# Fitting a minibinder to a Cupriavidus BON domain

How does a binder grip a helical surface where greasy side chains alternate with small residues and positive charges? It must cover the hydrophobic patches without crowding the helix or burying an unpaired charge. That was the problem posed by this BON domain-containing protein from Cupriavidus.

The target: METVKRLLSDSAITIKVRVELIAAKGLDSTGIKVSTNNGVVHLGGKVKNDNDHLAALKAAVSVTGVDTVDDEMQVGG

The starting minibinder, 90 residues long: SSEEEEEERIRNRVYEVFIENVEDIDRILRRNGVLSREIRRLIKRAKLRLERLRREKATVRDFMDVFEEFMDELLKAVDELEREEAEENQ

Computed backbone of the complex, before any changes:
């Protein structure tokens, strides 16, 4: 039961972060990978520049329930 | 207008992401044996509400609010089921 609640909470956080990324004006979120493990959001993949990088981080931290963002995104192309 | 077309495209994509997640939640609950009549009702209601929001040109915030309400209700229902099972085992 405790594990199920954690799985549900992590799943909800991942989707809320994905939605925030989709809705962020001017951000190309294609290629950003999102997962959540015990409240820690893992961001991976590629962003095209520093502005998109910061926008993605801002979107992720804005989501209720996010404790920590583990930023593994690569900037550049 | 092209702004309206972009908003509709975003709305449809957001709807699909939330619906996919509600279905993933259903699978998690079934895999772990955590489904009750109340939980099934909550899932069905959430899908209907998200679908209505898509048709009514709702904002991303509207979708987020509906989803968060669903998650609050769901987690409470899971807690209640856990408590009932503990009482039965005493």
């Amino acid at each position: 039961m405790e594990t199920v609640k954690r799985l549900l909470s992590d799943s909800a956080i991942t989707i809320k972060v994905r939605v925030e990324l989709i809705a962020a004006k001017g951000l190309d979120s294609t290629g950003i990978k999102v997962s959540t493990n015990n409240g820690v959001v893992h961001l991976g993949g590629k962003v095209k520049n520093d502005n998109d990088h910061l926008a993605a981080l801002k979107a992720a931290v804005s989501v209720t329930g996010v404790d920590t963002v583990d930023d593994e995104m690569q900037v550049g192309g | 207008s092209s702004e309206e077309e972009e908003e509709e495209r975003i709305r449809n994509r957001v709807y699909e992401v939330f619906i996919e997640n509600v279905e993933d939640i259903d699978r998690i609950l079934r895999r772990n044996g955590v489904l009750s009549r109340e939980i099934r009702r909550l899932i069905k209601r959430a899908k209907l509400r998200l679908e209505r929001l898509r048709r009514e040109k709702a904002t991303v915030r509207d979708f987020m609010d509906v989803f968060e309400e669903f998650m609050d209700e769901l987690l409470k229902a899971v807690d209640e089921l856990e408590r009932e099972e503990a009482e039965e085992n005493q």

All structures and outcomes were computed, with effects judged by comparing predicted interfaces, and nothing was measured. Each variant was built on the best design so far, the template, and compared with it. Swaps were always in the binder, and the residues they touched belong to the target.

## N21I and E85W

We began with N21I, on the binder's first helix, and E85W, on its third. N21 had rested on I15, while E85 had no steady partner. The calculation strongly disfavored the pair. I21 reached S11, T14 and I15, and W85 found M1, but binder V14 and V60 lost their contacts. Extra hydrophobic bulk may have unsettled the fit.

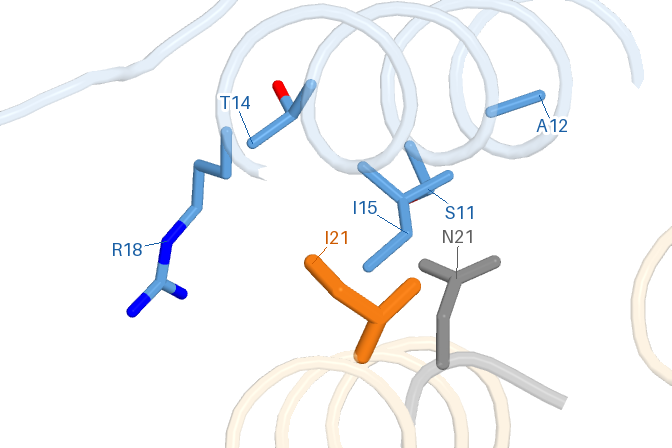
N21I, with the old side chain gray, the new one orange, and target S11, A12, T14, I15 and R18 blue. Here and below, any dashes link polar atoms that lie close in one sampled model; the text follows the consensus of the predictions, so the two can differ.

## N21F

Next, N21F alone replaced that asparagine beside I15. This swap was favored, and it gave us a new template. F21 lay across S11, A12 and I15. Serine and alanine leave a shallow patch on a helix, which a flat ring probably covered better than a small amide.

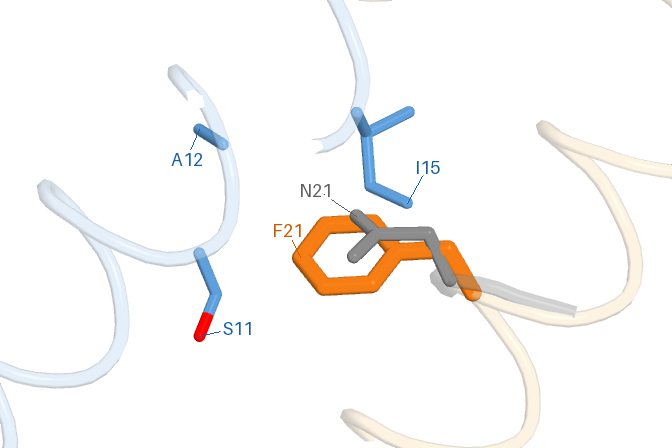
N21F beside target S11, A12 and I15.

## F21M and L75M

F21M removed the ring from that patch, while L75M replaced a third-helix leucine touching K5 and L8. Together they were expected to hurt. M75 kept both partners, but M21 traded A12 for T14. A flexible chain may be a poor substitute for the ring, although either swap could have contributed.

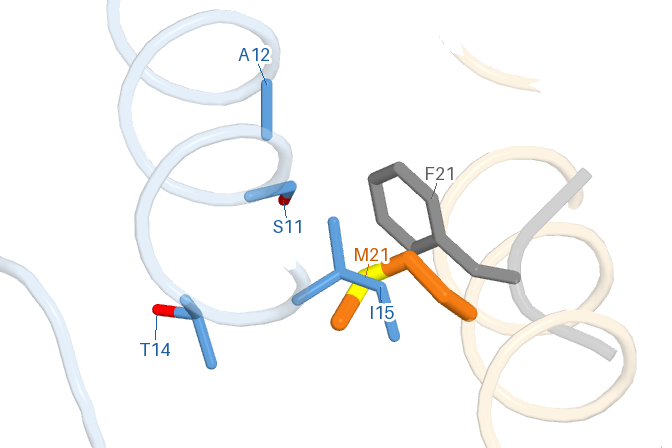
F21M near target S11, A12, T14 and I15.

## M71L

M71L altered a third-helix methionine that bridged L8 and A12. Conservative as it looked, it was heavily disfavored. L71 touched only A12, and several other contacts disappeared. Branched leucine perhaps could not settle into the space that suited a slender, flexible methionine.

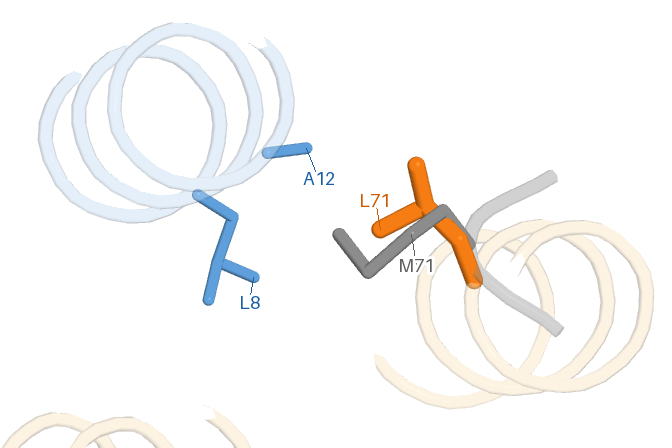
M71L beside target L8 and A12.

## V34I, V60L and E85D

Here V34I changed a loop residue against M1, V60L a third-helix residue against A23, and E85D one that grazed M1. The calculation disfavored the combination. I34 added V4 and D85 remained peripheral, while L60 moved to V19, which binder V17 and M64 no longer touched. The larger leucine may have displaced them.

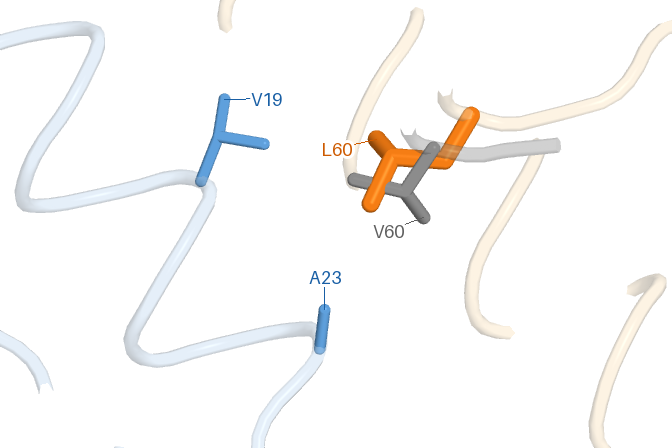
V60L near target V19 and A23.

## F21M and M64L

F21M again took the ring off S11, A12 and I15, now alongside M64L, whose third-helix methionine had spanned K16, V19 and E20. This variant was expected to hurt considerably. M21 again shifted toward T14, and L64 merely brushed V19. Both positions plausibly lost useful coverage.

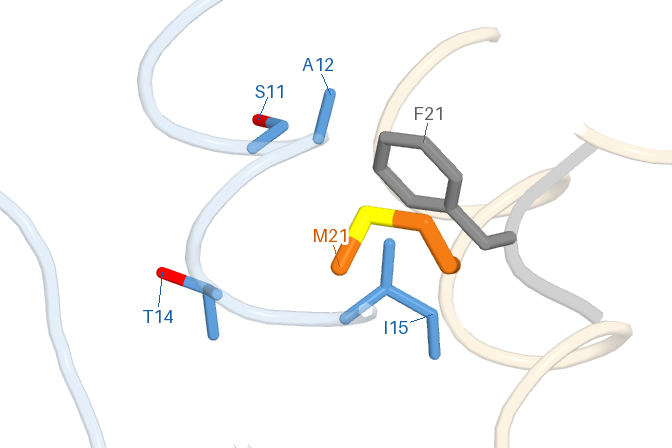
F21M with target S11, A12, T14 and I15.

## E68A and D79E

E68A and D79E changed two third-helix acids that had formed salt bridges with K16 and K5, respectively. The calculation was essentially indifferent. A68 had no steady partner and E79 hardly reached K5, while binder E20 gained a bridge to R18. Exposed ion pairs compete with water, so the originals may have been worth little, or the new one compensated.

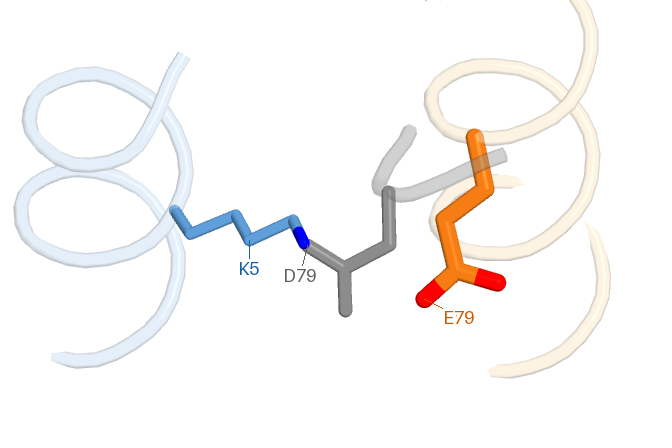
D79E beside target K5.

## I25K

I25K put a charge on the first helix where isoleucine had leaned on L8. No real change was predicted. K25 still touched L8, presumably through its hydrocarbon stem, leaving the amine in water.

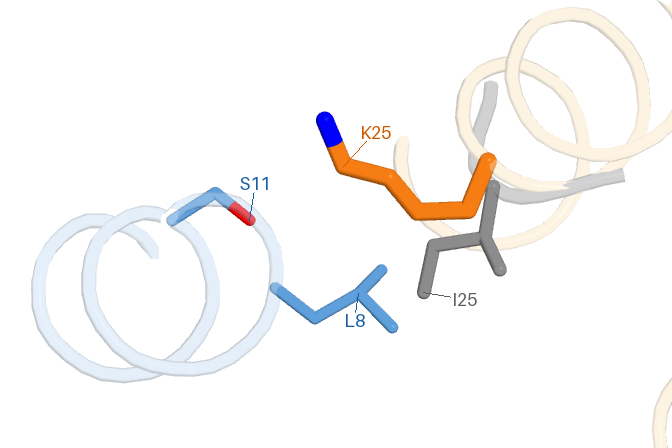
I25K near target L8 and S11.

## V60N and E82V

V60N made the contact with A23 polar, and E82V made a third-helix contact with M1 hydrophobic. The pair was sharply disfavored. V82 stayed on M1, but N60 scarcely met A23. Lost packing or the missing negative charge might have mattered, and the variant could not separate them.

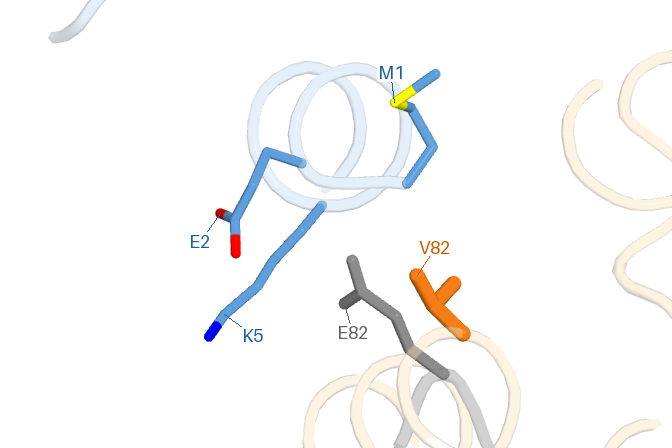
E82V near target M1, E2 and K5.

## L75F and E82R

L75F enlarged the residue against K5 and L8, while E82R reversed the charge beside M1. The result was expected neither to help nor to hurt. F75 retained both partners and R82 lost steady contact, suggesting room for a ring at 75 and little dependence on the acid at 82.

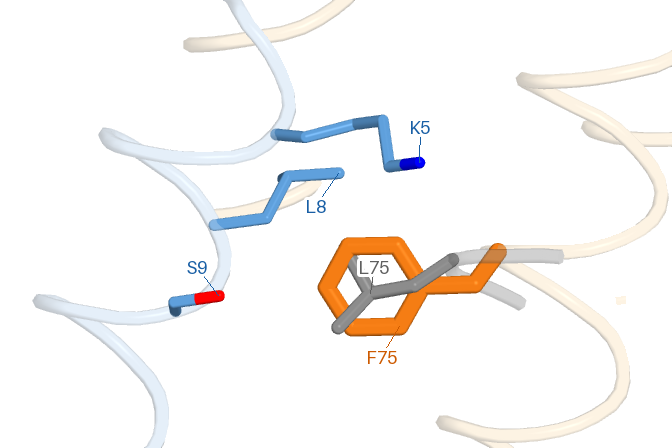
L75F beside target K5, L8 and S9.

## R13A and F21Y

R13A trimmed a first-helix arginine lying on I22, and F21Y added a hydroxyl to the ring over S11, A12 and I15. The calculation favored this variant, which became the template. A13 only grazed I22. Y21 kept the ring's packing and hydrogen-bonded to S11 and the backbone of L8 and A12. Those bonds may have helped, but so may removing the arginine.

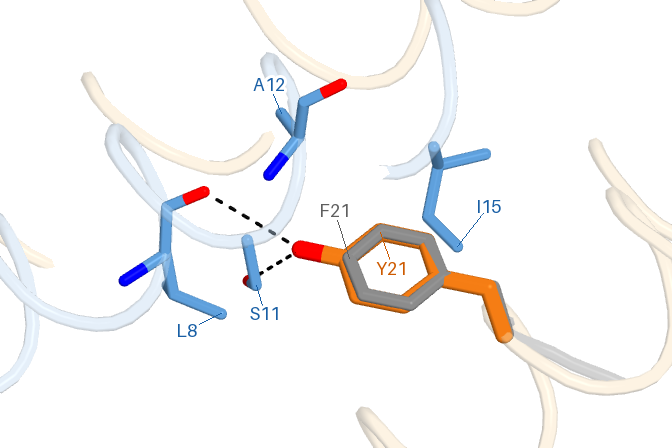
F21Y beside target L8, S11, A12 and I15.

## L29K and M71K

L29K and M71K introduced two lysines. L29, on the first helix, had lightly touched V4 and L8, while M71 sat on L8 and A12. A large penalty was predicted. K29 lost contact, and K71 kept A12 but approached the positive K16. Binder Y21 also lost two hydrogen bonds. Repulsion and the cost of burying a charge were likely contributors.

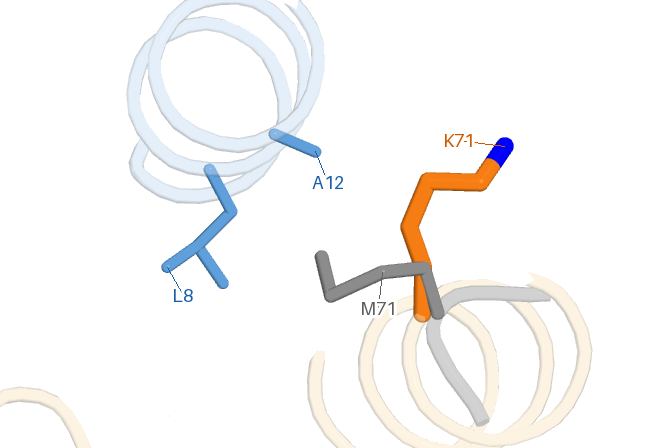
M71K near target L8 and A12.

## V17A, Y21F and L75Y

V17A shrank a first-helix residue on I15 and V19, Y21F removed the hydrogen-bonding hydroxyl, and L75Y replaced the leucine on K5 and L8. This trio was expected to help and was carried forward. A17 just brushed I15, R18 and I22, F21 covered S11 and I15, and Y75 rested on L8. Binder A13 and V14 now packed against I22, so the smaller residue at 17 may have let the helix settle differently. No single swap could be credited, but the hydroxyl at 21 was evidently dispensable.

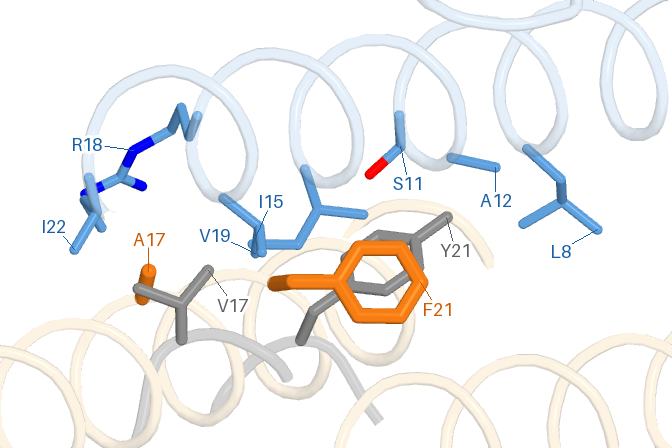
Y21F and V17A near target L8, S11, A12, I15, R18, V19 and I22.

## A17F, L74P and Y75V

A17F enlarged the alanine near I15, R18 and I22, while L74P and Y75V replaced two third-helix residues on L8. The calculation came down heavily against them. F17 packed on all three neighbors, but P74 hardly touched L8 and V75 let go. Proline also lacks the backbone hydrogen a helix needs, making it a likely culprit.

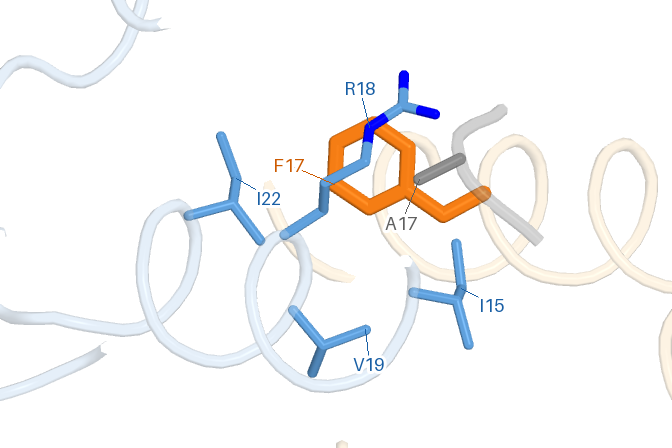
A17F beside target I15, R18, V19 and I22.

## A13R, V34L and F67L

A13R restored the arginine beside I22, V34L changed the loop contact with M1 and V4, and F67L removed a third-helix ring from A12, I15 and K16. The prediction stayed about level. R13 kept I22, added T30 and hydrogen-bonded to S29, while L34 lost M1 and L67 lost A12. Gains and losses may have canceled.

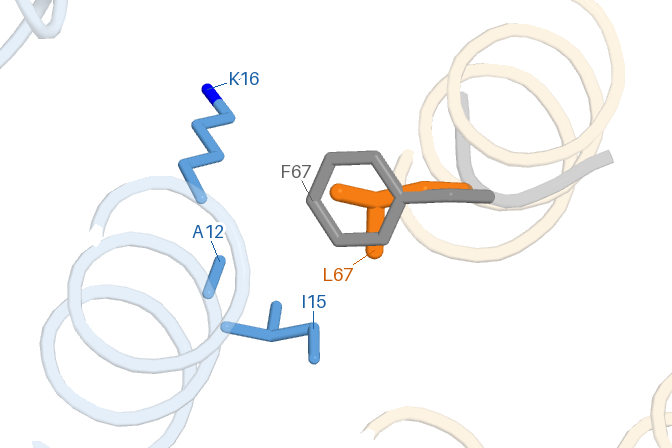
F67L near target A12, I15 and K16.

## F21M, M64L and E82L

F21M replaced the ring on S11 and I15, and M64L the methionine on K16. E82L removed an acid that touched M1, paired with K5 and sat near the like-charged E2. The set was disfavored. M21 added T14, L64 barely reached K16, and L82 kept only M1. This again suggested a preference for a ring at 21, though methionine was never tried there alone.

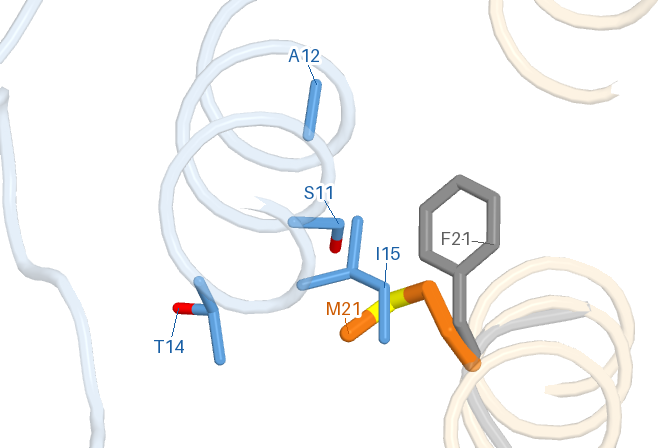
F21M against target S11, A12, T14 and I15.

## The resulting design

The best design carried R13A, V17A, N21F and L75Y. It was strongly favored over the start, and its interface was predicted with confidence.

Its sequence: SSEEEEEERIRNAVYEAFIEFVEDIDRILRRNGVLSREIRRLIKRAKLRLERLRREKATVRDFMDVFEEFMDELYKAVDELEREEAEENQ

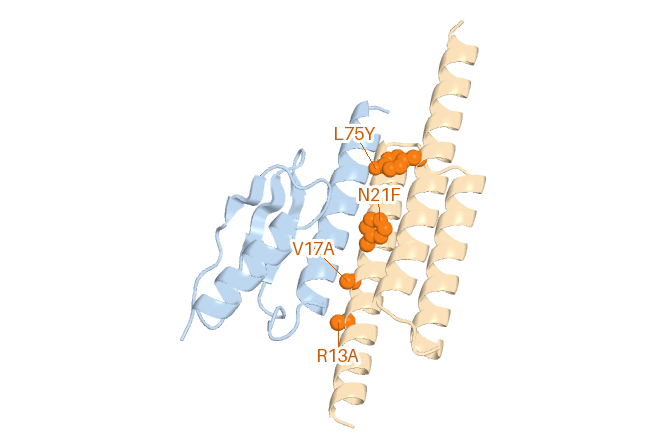
The final complex, with the target pale blue, the binder pale orange, and side chains changed from the start as orange spheres.

## What this target wants

The predictions favored a hydrophobic face along the target's helix. The clearest preference was for an aromatic ring at binder position 21, over target S11 and I15, together with methionine at 71, against A12. Binder L29, L74 and Y75 gathered around L8, while V14, F18 and F67 covered the stretch from A12 to I22. Alanines at 13 and 17, tyrosine at 75 and keeping methionine at 64 were favored only in combination with other choices.

Charge appeared more negotiable at the edges, where lysine at 25 and the loss of the original salt bridges were tolerated. The calculations argued against leucine at 71 and, less directly, against nonaromatic residues at 21, lysines at 29 and 71, replacing V60, and proline within the third helix.